Client: The target is 2-keto-4-pentenoate hydratase from Acetobacteraceae.

Target sequence: MITLDLAPPGEISLVCDTASAAVRLLSGRHTRAPLQALDDSEVPRTEDDAYRIQDAVAAALIVDQGNIMGWKVGAPSPTGLPFAAPLHEATLFNGDTTLAPGLCRHRGVEAEIVYRLGRDLPWRDQPWSLGEVMDAIDSVHTAIEIIDTRFVRPGSQPRLVHLADQASHGALVIGQGAKAWQRLSPFCDTVRLAFSDGRVIEHIGGNSAGDPRRLLVWLANHAMDRGIPLMAGCMITTGSMTDTIFVPHRA

Starting minibinder: MEEVTKKEAKEILEALKKKYGDINFDIIEFLRKHFRGAPSGTFKVFLILRDKDGNVVKFFEFRFRVKDE

The predicted pose of the binder on its target:
């Protein structure tokens, strides 16, 4: 016989109330009014707290936004600890998509490189190796991530609070893929952002998080450890090739 | 985190449905979606309580490890 303990927290706790944090973040999406902050008891104190909040929000979003079919992964420096957030089908767009007004409250824009998995990396006892993860990728794409937050503005909260808030994801617009991607140099590729008002920003150079291959390997094992192993068709964006550029919302 | 078989996972689902009765069916469907057709491995399961307007009001979190049998 299996005994299930579903009792909610009944006492004042010195640990993060991740369920309450998730409810508050979801309420911000529903009302579309910006949150000022989480309550002190809701503030994540560790990456694990942040990822528990992130997972709870992601589970609830499946009803409205579909399955997890993408990930963002980044790091603060070439050797820094990576971080990640899952992305749902409804916020993954192809090429020339016109985003609905109000889809994202804040309109920060980042140019990024996306890697698509061609096969599953299911759970197993041993970590996925670099070779195995790279062999699973079947195409590489340019992409634009629309940065958003459920709070007053991006960066207004502690790092772990924004991490819990889907790492400030709004939407991802994915360009055409290259199947011969091994000939590309992710560090040296030119990135172009073209805006509807005619502005073009070019960036030559690599990802500020360093080698994207370490991010992809880290993600494969991180997601597996969180119980959400990477599946075929998953789109993985590896962080910004440019600084974040905020575009005013059009009237 | 408790490791369970697919049969034990079904028993847990039945117990949750019995305990919480007419609560949101989407909570149970989330578990089914992630269990159905999945390879062996660790899965997170959330029971998500929604009010009549669809707002999430509470979570219960647990993890399953599904083993091949």
């Amino acid at each position: 016989m299996i005994t299930l303990d579903l009792a909610p927290p009944g006492e004042i706790s010195l640990v993060c109330d991740t369920a309450s944090a998730a409810v508050r973040l979801l309420s911000g999406r529903h009302t579309r009014a910006p949150l000022q902050a989480l309550d002190d008891s809701e503030v994540p104190r560790t990456e694990d707290d942040a990822y528990r909040i992130q997972d709870a929000v992601a589970a609830a979003l499946i009803v409205d936004q579909g399955n997890i079919m993408g990930w963002k992964v980044g790091a603060p420096s070439p050797t820094g600890l990576p971080f990640a957030a899952p992305l749902h089908e409804a916020t993954l767009f192809n090429g020339d998509t016109t985003l609905a007004p109000g889809l994202c409250r804040h309109r920060g824009v980042e140019a990024e490189i996306v890697y698509r998995l061609g096969r599953d990396l299911p759970w197993r006892d041993q970590p996925w190796s670099l070779g195995e993860v790279m062999d699973a990728i079947d195409s590489v794409h340019t992409a634009i991530e629309i940065i958003d937050t459920r709070f007053v503005r991006p960066g207004s909260q502690p790092r772990l609070v924004h991490l819990a808030d889907q790492a400030s994801h709004g939407a991802l617009v994915i360009g055409q893929g290259a199947k011969a991607w091994q000939r590309l140099s992710p560090f040296c590729d030119t990135v172009r952002l073209a805006f509807s008002d005619g502005r073009v920003i070019e960036h030559i150079g690599g990802n500020s998080a360093g080698d994207p291959r370490r991010l992809l390997v880290w993600l494969a094992n991180h997601a597996m450890d969180r119980g959400i192993p990477l599946m075929a068709g998953c789109m993985i964006t590896t962080g910004s090739m440019t600084d974040t550029i905020f575009v005013p919302h059009r009237a | 985190m408790e490791e369970v078989t697919k049969k034990e996972a079904k028993e847990i689902l039945e117990a949750l449905k019995k305990k919480y009765g007419d609560i949101n069916f989407d909570i149970i469907e989330f578990l089914r979606k992630h269990f159905r057709g999945a390879p062996s491995g660790t899965f997170k399961v959330f029971l998500i309580l929604r009010d009549k307007d669809g707002n999430v009001v509470k979570f219960f979190e647990f993890r399953f490890r599904v083993k091949d049998e």

Consultant: Every structure and binding change here comes from a computed prediction of the interface, not from measurement.

Client: Does F43->Y + F46->M + N55->D + E61->F improve binding to the target?

Consultant: No, it makes predicted binding worse. Neither this mutant nor the starting design settles into a reliable position on the target, so contacts cannot explain the drop. The start remains the reference.

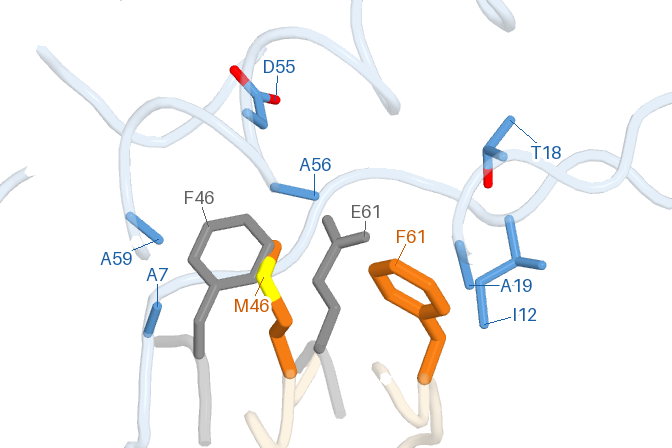
F46->M and E61->F near target T18, A19, D55 and A56, with old side chains gray, new ones orange and target residues blue. In every panel, a dashed line is a polar contact in that particular model; a bond that most other predictions lack is treated as absent in the text.

Client: Can I28->V + F30->Y + L31->A + F46->Y out-bind the reference?

Consultant: Yes, by a wide predicted margin, and all these swaps carry forward. The previously unplaced binder now docks convincingly. On its first strand, V28 meets target A59 and I62, while Y30 lies over target A58, A59, I62 and I228 and hydrogen-bonds to target D55. Binder A31, in the following loop, rests against target G227, and Y46 on the second strand covers target D55, A56 and A59.

Alanines leave a helix face flat and exposed, which plausibly suits broad rings, though no single swap can take the credit.

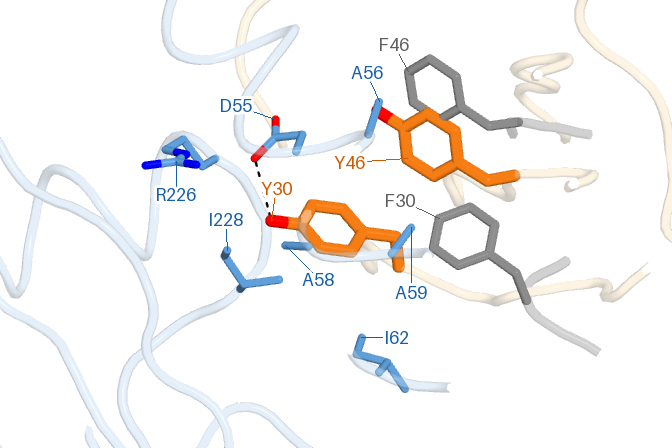
F30->Y and F46->Y beside target D55, A56, A58, A59 and I62, with the old binder laid onto the new pose.

Client: Is the L16->F + V56->M mutant a stronger binder?

Consultant: No, it is predicted to be much weaker, with no dependable placement. Binder L16, in the helix, has no lasting target contact, while loop residue V56 leans on target L26. Methionine may fit that spot poorly, or phenylalanine may disturb the binder's own fold.

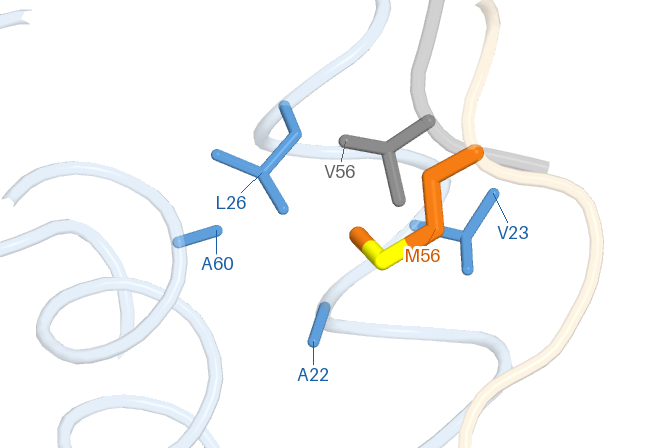
V56->M near target A22, V23, L26 and A60.

Client: Would H34->R + N55->V + F64->V tighten or loosen the grip?

Consultant: Tighten it, the model predicts, making this the reference. Binder R34 lies against target W123 as the histidine did, and arginine's flat, charged tip generally suits an aromatic ring. In another binder loop, N55 only grazed target H30, whereas V55 offers it a nonpolar surface. Either could help. Binder position 64 stays off the interface, and the gain comes despite binder R36 losing its salt bridge to target D225.

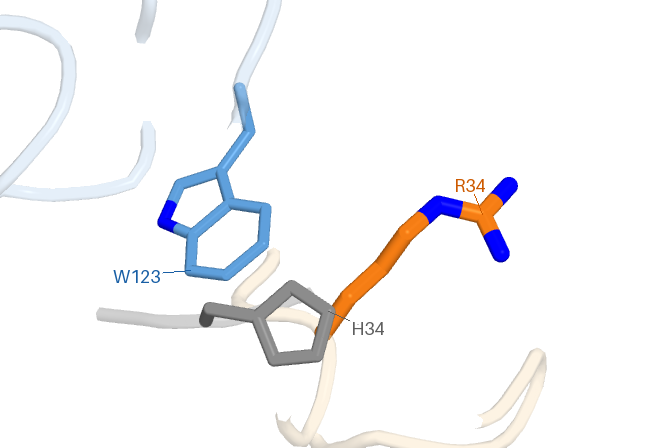
H34->R beside target W123.

Client: Were the binder to carry V28->Y + R50->Y, how would it fare?

Consultant: Likely far worse than the reference, and the model can no longer place it. Binder R50, on the second strand, forms a salt bridge with target D64 that neutral tyrosine cannot keep. A ring may also be too bulky where binder V28 meets target A59.

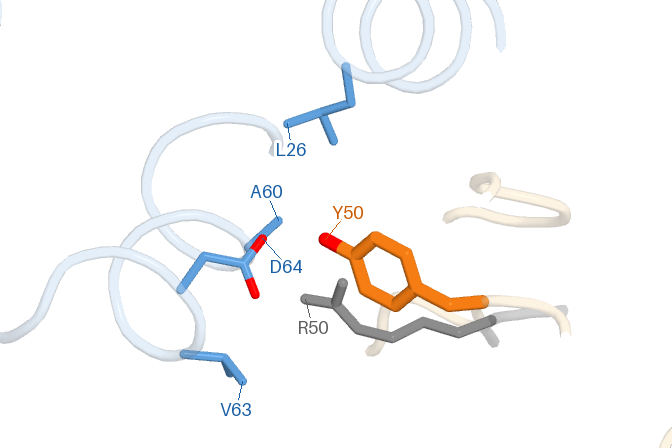
R50->Y near target V63 and D64, with the mutant laid onto the earlier pose.

Client: Does K44->N + F59->L improve binding?

Consultant: Yes, predicted binding improves, and this becomes the reference. On the third strand, binder F59 touched target A22, V23, L26 and A56; the smaller L59 touches A19 and A56. Nearby, binder E61 gains hydrogen bonds to target T18 and the backbone of A19.

There are losses too: binder N44 gives up the lysine's salt bridge to target D55, Y30 loses its hydrogen bond to that aspartate, and I48 leaves target A59. Perhaps leucine lets the strand settle better, but its effect is not isolated.

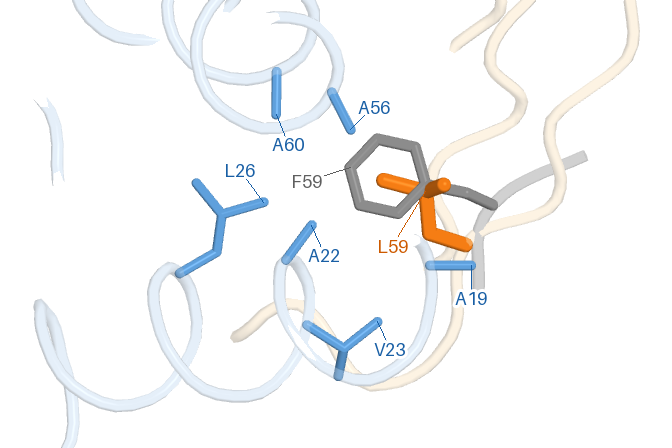
F59->L among target A19, A22, V23, L26 and A56.

Client: Can Y30->H + K58->F out-bind the reference?

Consultant: No, it falls far short in the prediction and has no settled pose. Binder Y30 spans target D55, A58, A59, I62, I68 and I228, a mostly nonpolar patch that the smaller, more polar histidine probably covers poorly. Binder K58 only brushes target V23, though its replacement could contribute.

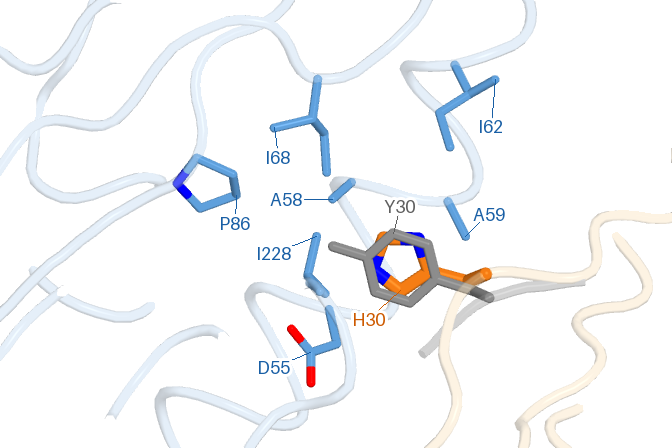
Y30->H near target D55, A58, A59, I62, I68 and I228.

Client: Is the A31->F + R34->K mutant a stronger binder?

Consultant: No, it is computed to be much weaker. Binder F31 reaches beyond target G227 to D55, R226 and I228, and binder L16 and F35 pick up contacts too. However, K34 hardly meets target W123, and binder E61 loses its hold on target T18 and A19. Bulk at position 31 may lever the binder out of its seat.

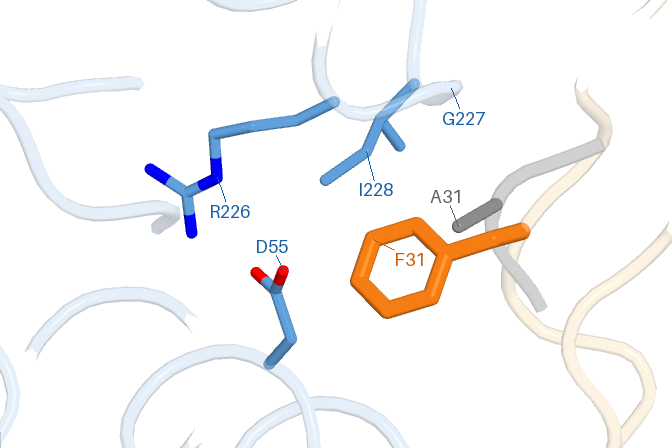
A31->F beside target D55, R226, G227 and I228.

Client: Would R34->K + I48->L + V55->L + E61->P tighten or loosen the grip?

Consultant: Loosen it sharply, according to the model, and the binder shifts. Its K34, L48 and L55 keep their predecessors' target partners: W123, A60, and S27 with H30, respectively. Binder P61 still touches target A19 but cannot make glutamate's hydrogen bonds. Proline also tends to disrupt strands, making it the leading suspect.

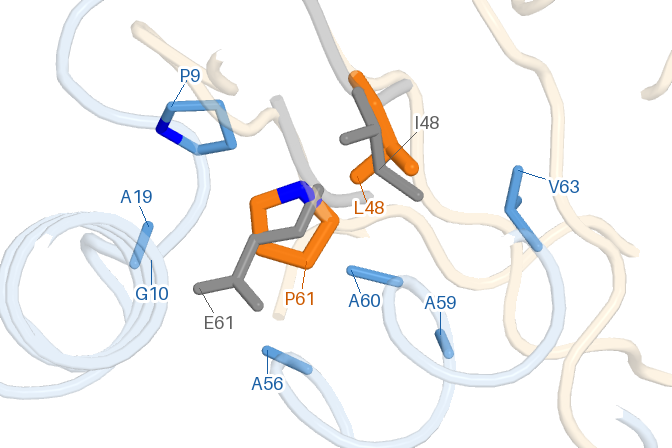
E61->P and I48->L near target A19, A56, A59 and A60.

Client: Were the binder to carry D26->S + R36->K + P39->N, how would it fare?

Consultant: Likely on par with the reference, which stays. Binder S26 has less contact with target V63 than the aspartate had, while K36 remains against target D125 and adds a hydrogen bond to its backbone. Binder position 39 stays clear of the target, and L16 gains a contact with target L4. These positions seem tolerant, unless small effects cancel.

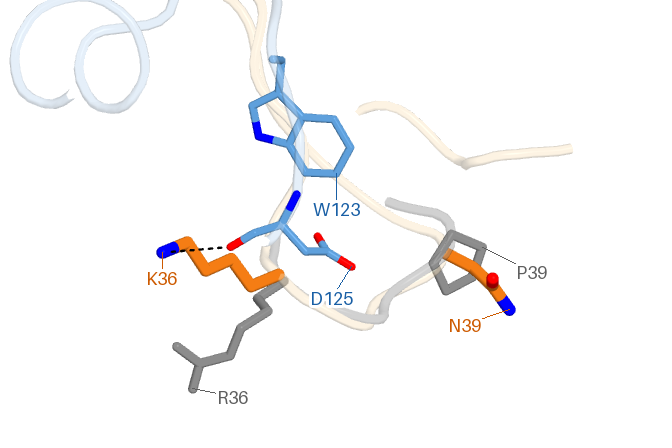
R36->K and P39->N, with target W123 and D125.

Client: Does A31->L + F43->V + F60->Y improve binding?

Consultant: No, predicted binding gets worse. Binder L31 adds target D55 and I228 to alanine's contact with G227, but binder E61 again lets go of target T18 and A19. That echoes F31, this time with R34 intact. Binder positions 43 and 60 have no persistent target contact, yet could matter through the fold.

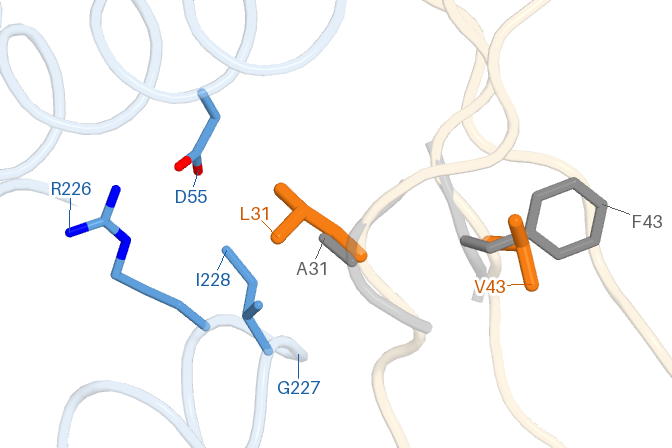
A31->L and F43->V, with target D55, R226, G227 and I228.

Client: Can R34->Q + R50->Q + E61->I out-bind the reference?

Consultant: No, it is predicted to fall well short, without a credible docking position. The swaps remove the arginine on target W123, the charge pairing with target D64, and the hydrogen bonds to target T18 and A19. Any of those losses could be responsible.

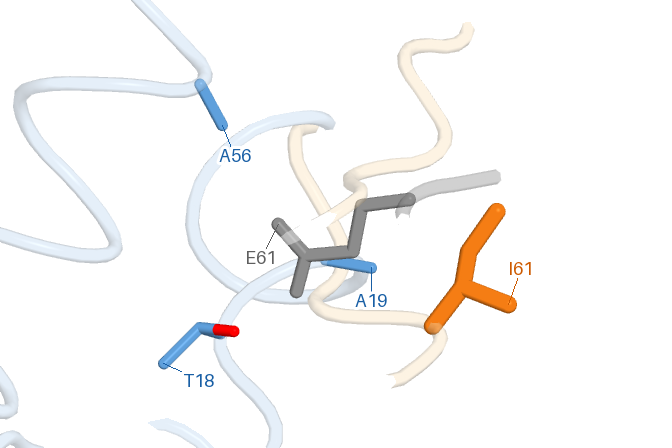
E61->I near target T18, A19 and A56, with the mutant laid onto the earlier pose.

Client: Is the A31->L + R32->P + R34->Y + V55->N mutant a stronger binder?

Consultant: No, it is modelled as far weaker, and the pose moves. Binder R32 makes a backbone hydrogen bond with target G227; P32, which has no backbone NH, loses contact. Binder L31 still touches G227, but Y34 leaves target W123 and merely skims the area around I68 and I228. Binder E61 also loses target A19. New hydrogen bonds from binder N55 to target H30 and binder R50 to target A60's backbone apparently cannot compensate.

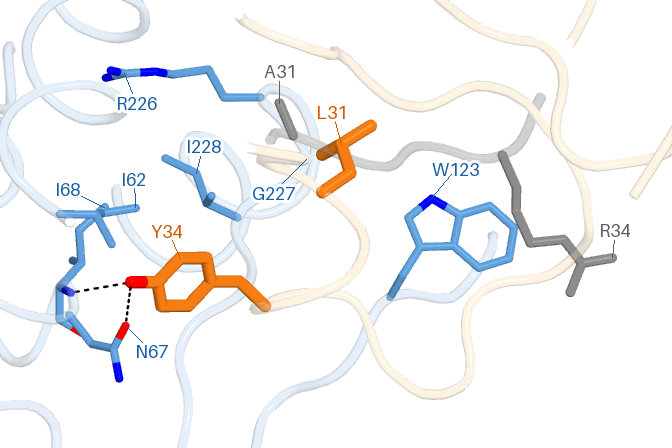
A31->L and R34->Y, with target I68, W123, G227 and I228.

Client: Would A31->Q + K33->D tighten or loosen the grip?

Consultant: Loosen it greatly, in the prediction. Binder Q31 hydrogen-bonds to target D55 and the backbone of R226, and binder Y30 regains its bond to D55. But D33 loses the contact that lysine made with target R226, despite the seemingly favorable charge. Binder E61 slips off target A19, as with every larger residue tried in place of A31.

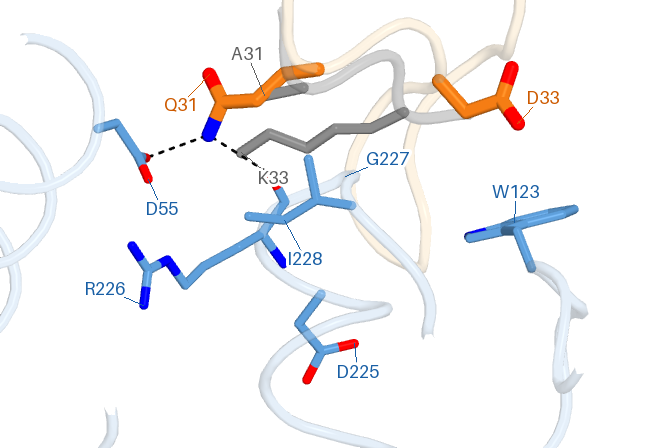
A31->Q and K33->D near target D55, D225, R226 and G227.

Client: Were the binder to carry V28->M + R32->Q + V56->W + K58->Y, how would it fare?

Consultant: Likely much worse than the reference, with no trustworthy pose. Binder V28 sits against target A59, and V56 against target V23 and L26. Enlarging either has coincided with a lost pose before, so crowding is plausible. The swaps at binder R32, by target G227, and K58, by target V23, may also contribute.

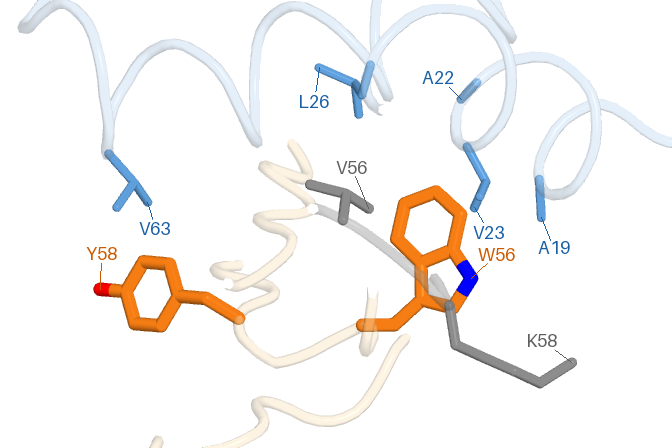
V56->W and K58->Y near target A22, V23 and L26, with the mutant laid onto the earlier pose.

Client: Does R32->Q + K33->W + R34->N improve binding?

Consultant: No, it makes predicted binding much worse. Binder Q32 loses the backbone hydrogen bond to target G227, W33 only glances off target R226 and G227, and N34 has no stable contact with target W123. The loop seems to depend on its long, positively charged side chains.

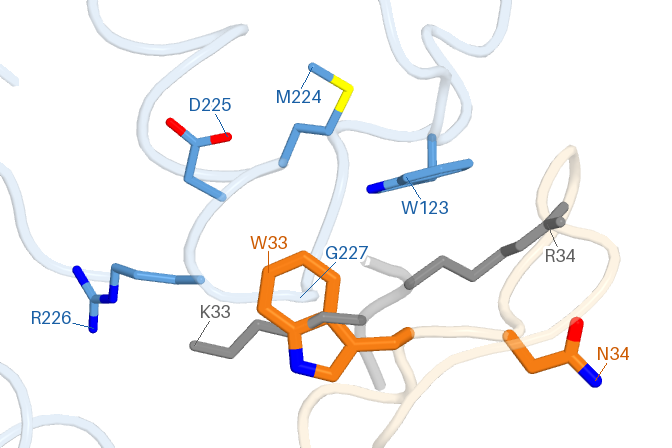
K33->W and R34->N near target W123, R226 and G227.

Client: Which design comes out best overall?

Consultant: The reference carrying I28->V + F30->Y + L31->A + H34->R + K44->N + F46->Y + N55->V + F59->L + F64->V. It has a confident modelled interface and is predicted to bind far better than the start.

Final sequence: MEEVTKKEAKEILEALKKKYGDINFDIVEYARKRFRGAPSGTFNVYLILRDKDGVVVKLFEFRVRVKDE

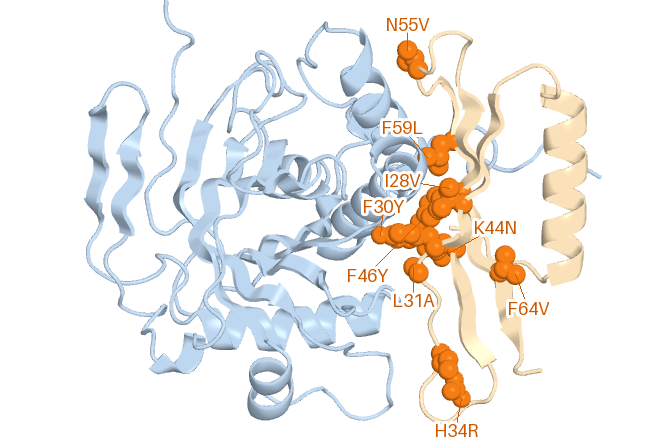
The whole final complex, with the target pale blue, the binder pale orange and side chains that differ from the start as orange spheres.

Client: What does this target want from a binder?

Consultant: The predictions favor broad rings, binder Y30 and Y46, over the alanine-rich target helix around A56 and A59. They favor modest nonpolar side chains around those rings: binder V28 and I48 on that helix, and V55, V56 and L59 along the target helix from A19 to H30.

At the edges, they favor binder R50 paired with target D64, and binder E61 hydrogen-bonded to target T18 and A19. In the binder loop, they favor a small A31 and the R32 backbone against target G227, K33 along target R226, and R34 on target W123. Binder R63 lies near the like-charged target R52, a possible weakness that remains untested.

They disfavor bulk at binder positions 28, 31 and 56, proline at 32 or 61, and replacing Y30, R34 or R50. Since the swaps come in groups, each preference is an inference, but extra local contacts repeatedly fail to pay when established ones are lost elsewhere.